Designing an antibody against a tautomerase family protein

An arginine on a loop, just ahead of a helix, marks this site on a tautomerase family protein from Alphaproteobacteria. The binder is an antibody Fv. All structures and binding effects here are computed, and none is measured.

Target: MKRTKDCVFIQITLNAGRSVEQKKQFYAEVAGSLHRRLGVRMEDVFINLVEVPKENWSFGNGDAQYAAP

Starting design: VH: QVQLPESGPRLVKPSETLSLTCSVSGESITSPAPFWTWIRQHPGKGLEWIGNILSESVKYYSPSLKTRLTISIDTSKNQFYLRLNSATAADTAVYYCARFRFVIVGPGDFYFIMDVWGQGTTVTVSS VL: DIVMTQSPLSLPVTPGEPASISCRSSQSLLLDEDESSLDWYLQKPGQSPQLLIYLVSKRFSGVPDRFSGSGSGTYFTLKISRVEAEDVGVYYCMQNLQLPYTFGQGTKVEIK

Folding the sequences together gives this model.
């Protein structure tokens, strides 16, 4: 893992549908937790959010658990 | 067990600054990194969200109050604060602090909830 | 701002009977498919508000299963299957979708 000036890059996959305000609060939650737990400066936390429909998940066994019945 | 007692002057003169303190007990104010929140309840009326704070660099304010409002946090005292400048009679209310906490509600799904509330403190703005 | 409107504003009940409270939003609260960003609070007499239900239908820890929530989009219902004396107070819905977060005007439930 390469680090430039102690930057942390995080890609997070979420289900689509959260509002912009909810996402802003989520980014702040992630950065705040890393700062508190690991001492990372919040400005050094870079987040890329990838939103997917629920059917794009498989939680093992080759099943699409969100798409089933 | 988390408790959020509010404190501050109960009477504020018009045009002066309304100042309140929320003291967080039973956990660290930085754990698990919730948004610390101010809510008020006007006499005989419903609830109004004022704003919240995660850190001094991450705050959200109600647009109707934003020009008069400052919310701040002091992690060394385990406290967060409300300042509302240029108080008027319309600011008379019971003021609550609350914890607006991150929760995972399923794989790939999150939410925020106000799961802990303070007892409330009544502030009257009057001559 | 999203306006939240509750009905009824006053709801006298007899213990053991069901109760139903509606909440309507001026805008859709849909997050995606059937998820909506709507929460319910109870303020018992002399107390601060307490969370009952979040995300329309999820009961908060310690909330009895006689409380249930339903709805989607702009119309939501809180139901109490059998009202108990401890359920008296003012019930508020709140939209948790966008700033500023807003509450309904409240429904006062009381024993008649």
């Amino acid at each position: 893992m390469k680090r430039t000036k102690d930057c942390v890059f995080i890609q997070i996959t979420l289900n689509a549908g959260r509002s912009v305000e909810q996402k802003k609060q989520f980014y702040a939650e992630v950065a705040g937790s890393l700062h508190r737990r690991l001492g990372v400066r919040m400005e050094d936390v870079f987040i890329n959010l990838v939103e997917v429909p629920k059917e794009n998940w498989s939680f093992g066994n080759g099943d699409a658990q969100y798409a089933a019945p | 067990q988390v408790q959020l007692p509010e404190s501050g002057p109960r009477l504020v003169k018009p045009s002066e600054t309304l100042s309140l303190t929320c003291s967080v007990s039973g956990e660290s104010i930085t754990s698990p990194a919730p948004f610390w929140t101010w809510i008020r309840q006007h006499p005989g009326k419903g609830l109004e969200w004022i704003g919240n704070i995660l850190s001094e660099s991450v705050k959200y304010y109600s647009p109707s109050l934003k020009t008069r409002l400052t919310i701040s946090i002091d992690t060394s005292k385990n406290q967060f604060y409300l300042r509302l400048n240029s108080a008027t009679a319309a600011d008379t209310a019971v003021y609550y602090c609350a914890r607006f906490r991150f929760v995972i509600v399923g794989p790939g799904d999150f939410y925020f909830i106000m799961d802990v509330w303070g007892q409330g403190t009544t502030v009257t703005v009057s001559s | 701002d999203i306006v939240m409107t509750q009905s009824p504003l006053s709801l006298p009940v007899t213990p053991g009977e069901p109760a139903s409270i509606s909440c309507r939003s001026s805008q859709s609260l849909l997050l995606d498919e059937d998820e909506s960003s709507l929460d319910w609070y109870l303020q018992k007499p002399g107390q601060s508000p307490q969370l009952l239900i979040y995300l329309v239908s999820k009961r908060f820890s310690g909330v009895p299963d006689r409380f249930s929530g339903s709805g989607s989009g702009t119309y939501f219902t809180l139901k109490i299957s059998r009202v108990e004396a401890e359920d008296v107070g003012v019930y508020y819905c709140m939209q948790n979708l966008q700033l500023p977060y807003t509450f309904g005007q409240g429904t006062k439930v009381e024993i008649k």

Antibody residues are marked heavy or light and numbered sequentially along each chain; all others belong to the target. Each variant is compared with the parent sequence, the best design so far.

Problem: What does heavy P107E, in CDR-H3, do?

Solution: The variant is predicted to bind more weakly and is dropped. Heavy Pro107 rests against target Phe59 and Tyr66, its backbone hydrogen-bonding to Asn15 and Tyr66. Glutamate yields no reliable model of the complex, but a flexible, charged side chain probably suits this aromatic patch poorly.

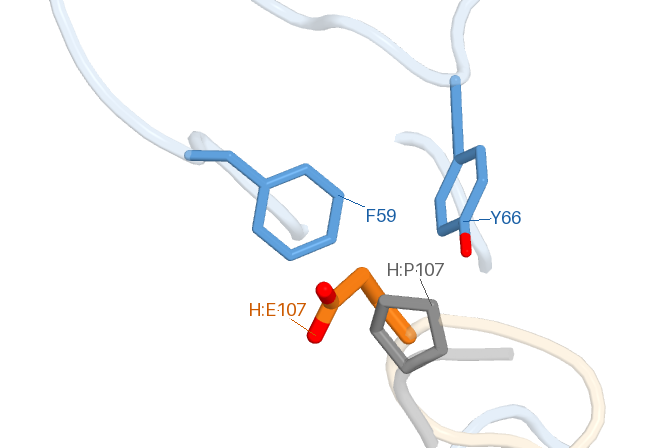
Heavy P107E near target Phe59 and Tyr66, with the old side chain gray, the new one orange and target residues blue. Here and below, any dashes link polar atoms that lie close in one sampled model; the text counts only contacts that most of the models share.

Problem: How does light L31N, in CDR-L1, fare?

Solution: Predicted binding is weaker, so leucine stays. Light Leu31 lies against target Arg18. Short, polar asparagine may cover that area less well, though the variant's placement is too uncertain to tell.

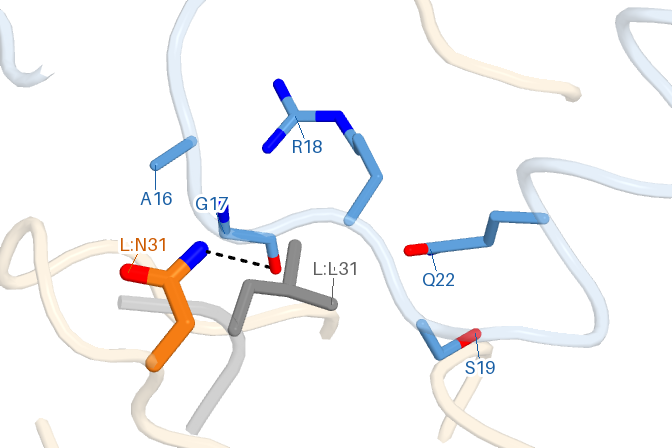
Light L31N beside target Gly17, Arg18 and Ser19.

Problem: What follows from heavy G108S, in CDR-H3?

Solution: This variant is also predicted to bind more weakly and is set aside. Heavy Gly108 forms a backbone-to-backbone hydrogen bond with target Asn15. Serine gives no dependable model; its side chain may crowd that close approach or disfavor the loop's shape.

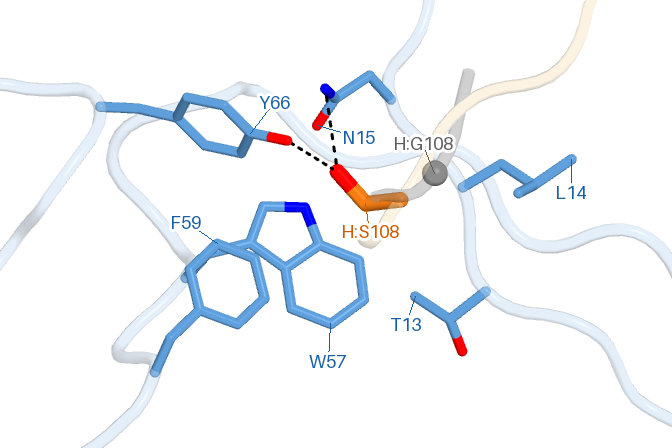
Heavy G108S near target Leu14, Asn15 and Trp57.

Problem: What comes of heavy S57A + heavy Y60R + light E35Y, in CDR-H2 and CDR-L1?

Solution: Predicted binding is about the same, and the parent sequence stands. Heavy Arg60 trades tyrosine's contact with target Gln25 for a salt bridge to Glu21. Light Tyr35 gives up glutamate's salt bridge to Arg18, only brushing Arg18 and Lys54. Heavy Ala57 loses a faint touch on Met42, while light Leu31 gains contact with Gln22. Gains and losses may cancel.

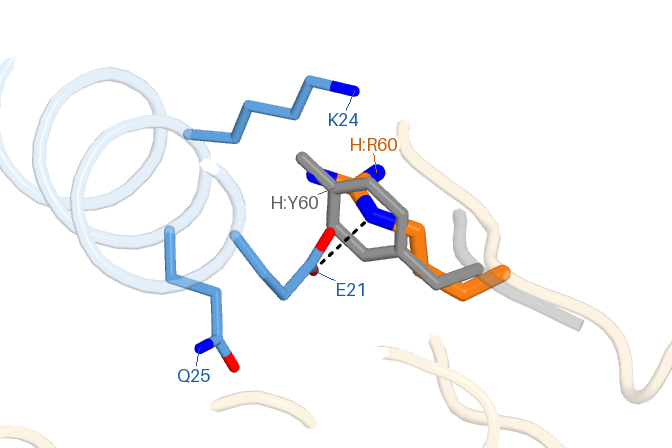
Heavy Y60R with target Glu21, Lys24 and Gln25.

Problem: What does heavy S57Q do in CDR-H2?

Solution: The variant is predicted to bind about as tightly and is not kept. Heavy Ser57 only grazes target Met42 and glutamine finds no lasting partner, suggesting that this position contributes little.

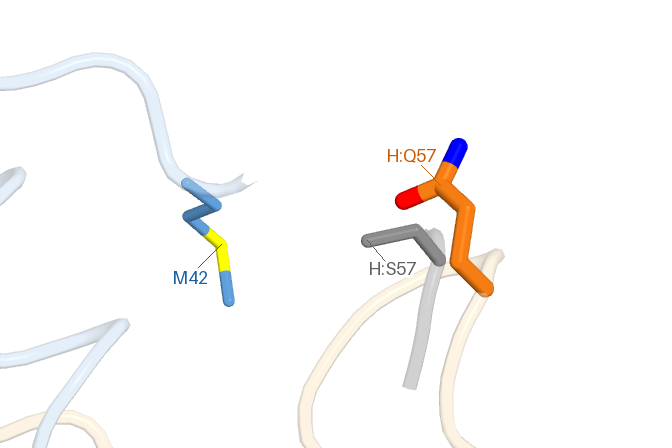
Heavy S57Q near target Met42.

Problem: How does heavy F110V + light N96S + light L97I, in CDR-H3 and CDR-L3, compare?

Solution: It is predicted to bind far more weakly and is discarded. Heavy Phe110 nestles among target Leu14, Arg18, Gln22 and Phe26, with a backbone hydrogen bond to Arg18. The backbones of light Asn96 and light Leu97 bond to Gln22 and Ser19, respectively. Valine could leave the ring's space underfilled, but the variant has no trustworthy model and no substitution can be blamed individually.

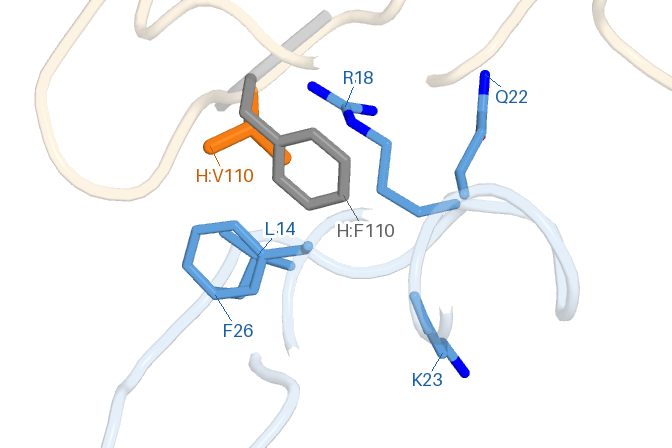
Heavy F110V among target Leu14, Arg18, Gln22 and Phe26.

Problem: What is the effect of heavy A33P, in CDR-H1?

Solution: The variant is predicted to bind more tightly and becomes the parent sequence. Heavy Ala33 only skims target Glu29, Gly32, Ser33 and Arg36, whereas proline settles against Gly32 and Ser33. Its ring plausibly fills the space that glycine leaves on the helix, and may stiffen the antibody loop.

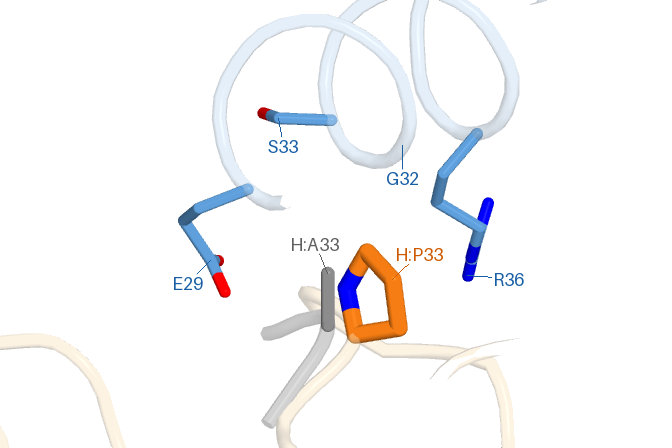
Heavy A33P facing target Glu29, Gly32, Ser33 and Arg36.

Problem: What happens with light N96Y, in CDR-L3?

Solution: Predicted binding is much weaker, so asparagine remains. Tyrosine retains the backbone hydrogen bond to target Gln22, presses against Gln22 and Gln25, and hydrogen-bonds to Gln25. Heavy Val58, however, loses contact with Ala28. The added contacts do not explain the decline; the bulky ring may shift the antibody's seating.

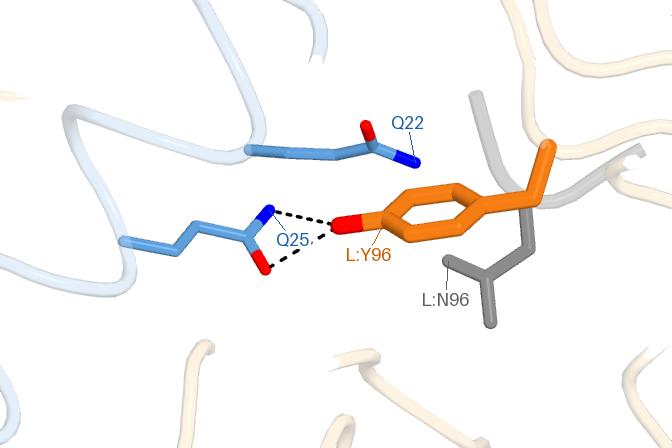
Light N96Y beside target Gln22 and Gln25.

Problem: How does heavy L54P, in CDR-H2, turn out?

Solution: It is predicted to bind far more weakly and is rejected. Heavy Leu54 covers target Ala28, a small nonpolar spot on the helix. Proline has less reach and may distort the loop, although no credible complex emerges to check this.

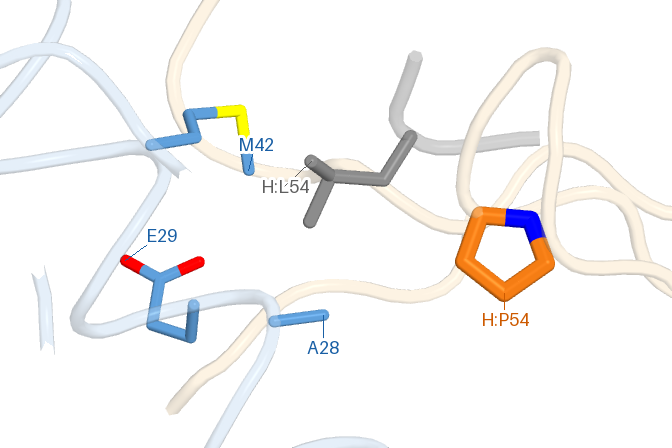
Heavy L54P near target Ala28, Glu29 and Met42.

Problem: What does light L99F change in CDR-L3?

Solution: Tighter binding is predicted, and phenylalanine is carried forward. Leucine contacts target Glu21, while the ring also reaches Gln25, one helical turn along. Heavy Phe35 gains contact with Ala28, and heavy Asn52 hydrogen-bonds to Gln25. A broad, flat side chain seems to suit this helix face.

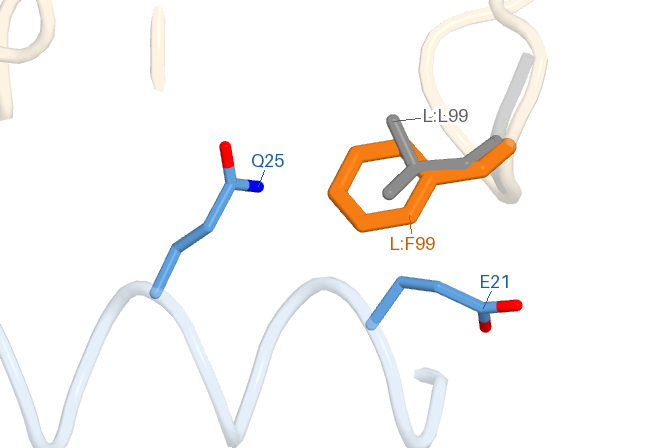
Light L99F beside target Glu21 and Gln25.

Problem: What results from light S37D, in CDR-L1?

Solution: The variant is predicted to bind much more weakly, so serine stays. Both side chains hydrogen-bond to target Gln22, and light Asp32 gains contact with Lys54. But heavy Pro107, Asp109 and Phe112 lose their packing against Tyr66, Asn15 and Phe26, respectively. The added charge or bulk may unsettle CDR-H3.

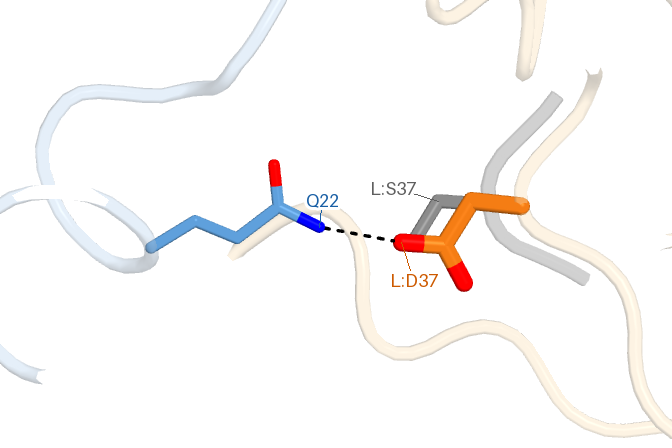
Light S37D next to target Gln22.

Problem: What comes of light L30S + L97Q + F99W, in CDR-L1 and CDR-L3?

Solution: This variant is predicted to bind more tightly, and all three substitutions join the parent sequence. Light Trp99 keeps contact with target Glu21 and Gln25, reaches Lys24 and hydrogen-bonds to Gln25. Light Gln97 retains the backbone bond to Ser19 but loses leucine's packing there; light Ser30, like leucine, hardly meets Gly17. Light Gln98 gains contact with Glu21, while light Glu35 loses its salt bridge to Arg18. Tryptophan's larger ring and hydrogen-bond donor may help, but its share is not isolated.

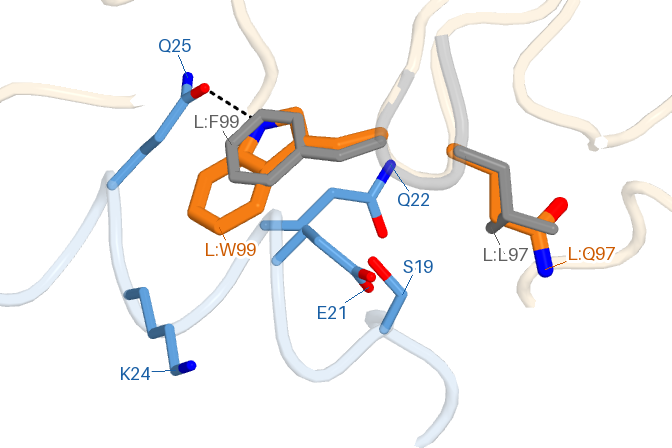
Light L97Q + F99W near target Ser19, Glu21, Lys24 and Gln25.

Problem: How does heavy G106R, in CDR-H3, fare?

Solution: Little change in binding is predicted, and glycine stays. Arginine turns a glancing touch on target Tyr66 into firm contact but brings positive charge near Lys54. Light Asp34 gains a salt bridge to Lys54, while heavy Pro107 loses its backbone bond to Asn15. These effects may offset one another.

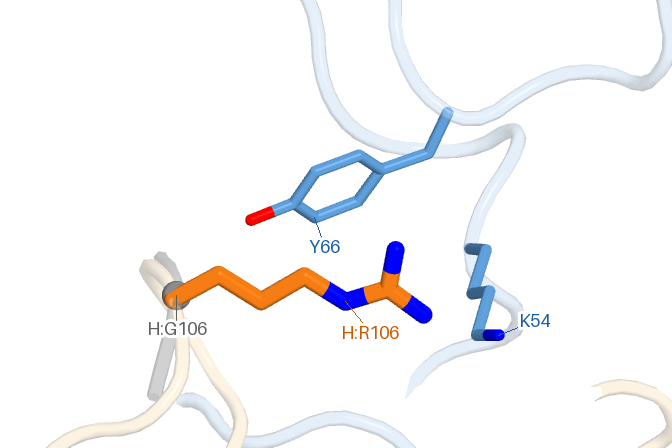
Heavy G106R near target Lys54 and Tyr66.

Problem: What does heavy F100K do in CDR-H3?

Solution: Far weaker binding is predicted, so the substitution is dropped. Heavy Phe100 scarcely meets target Gln25, and lysine makes no stable contact. Yet heavy Phe35 loses Ala28, heavy Phe112 loses Phe26, and heavy Asn52 loses its bond to Gln25. The ring probably supports the surrounding loops in a way charged lysine cannot.

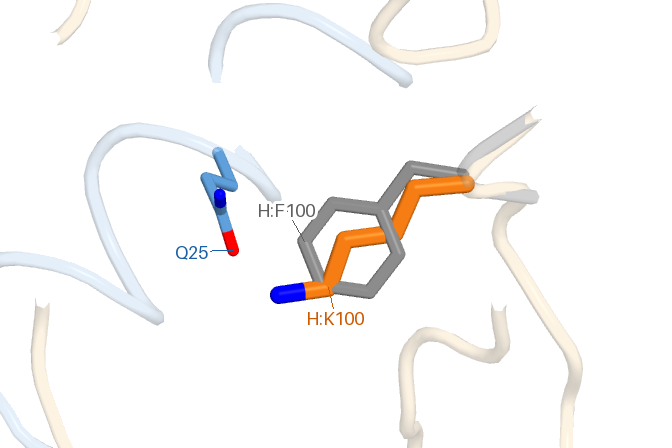
Heavy F100K near target Gln25.

Problem: What follows from light L31Q, in CDR-L1?

Solution: The variant is predicted to bind about equally well and is not adopted. Glutamine lies against target Gly17 and Ser19 instead of Arg18. Heavy Asp109 loses its hydrogen bond to Asn15, and light Asp32 its salt bridge to Lys54. Glutamine's extra length may supply packing that asparagine could not, though the two were tested in different parent sequences.

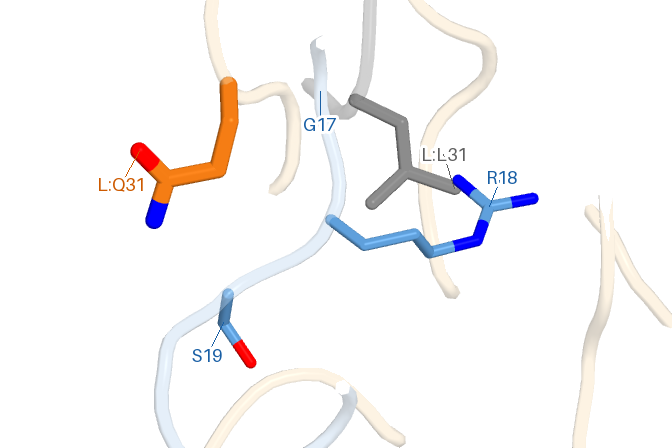
Light L31Q near target Gly17, Arg18 and Ser19, with the old binder laid onto the new pose.

Problem: What is the effect of heavy S31H, in CDR-H1?

Solution: Predicted binding is essentially unchanged, and serine is retained. Either side chain only brushes target Arg36, suggesting a peripheral position.

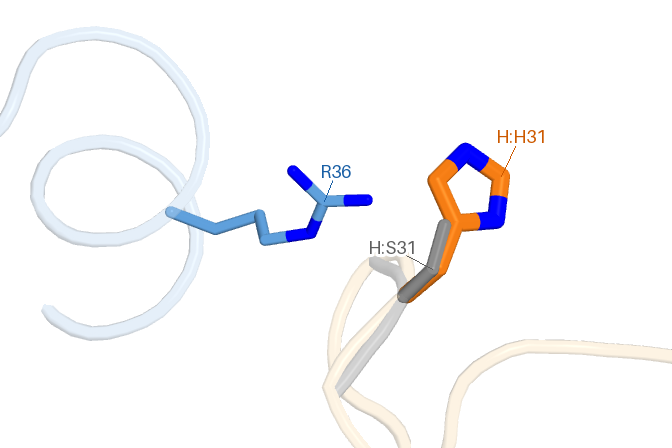
Heavy S31H near target Arg36.

The best design overall carries heavy A33P and light L30S + L97Q + L99W. It is predicted to bind far more tightly than the starting design, with a confidently modelled interface.

Final design: VH: QVQLPESGPRLVKPSETLSLTCSVSGESITSPPPFWTWIRQHPGKGLEWIGNILSESVKYYSPSLKTRLTISIDTSKNQFYLRLNSATAADTAVYYCARFRFVIVGPGDFYFIMDVWGQGTTVTVSS VL: DIVMTQSPLSLPVTPGEPASISCRSSQSLSLDEDESSLDWYLQKPGQSPQLLIYLVSKRFSGVPDRFSGSGSGTYFTLKISRVEAEDVGVYYCMQNQQWPYTFGQGTKVEIK

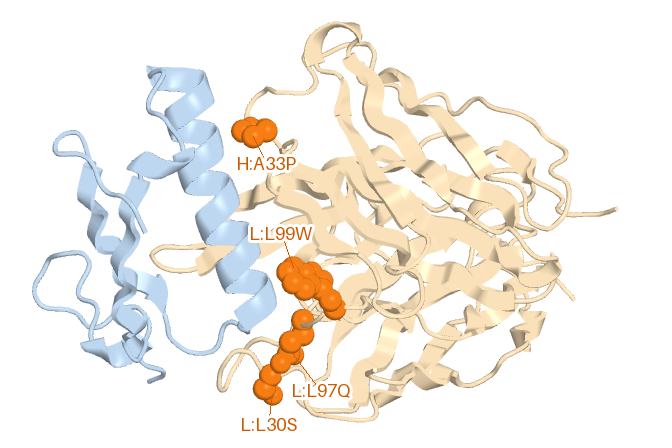
The final complex, with the target pale blue, the binder pale orange and side chains that differ from the start as orange spheres.

The predictions favor keeping the CDR-H3 core: heavy Pro107 against target Phe59 and Tyr66, heavy Gly108 against the Asn15 backbone, acidic heavy Asp109 pairing with Arg18 and Lys54, and aromatic heavy Phe102, Phe110 and Phe112 around Phe26. Along the target helix, they favor an aromatic ring at light 99 over Glu21 and Gln25, nonpolar heavy Leu54 on Ala28, and proline at heavy 33 by Gly32. Near Gln22, they prefer compact, neutral light Ser37 and Asn96.

Heavy 31 and 57 appear tolerant, and light 31 accepts leucine or glutamine better than asparagine. The predictions argue against glutamate at heavy 107, lysine at heavy 100, aspartate at light 37, proline at heavy 54, and added bulk at heavy 108 or light 96.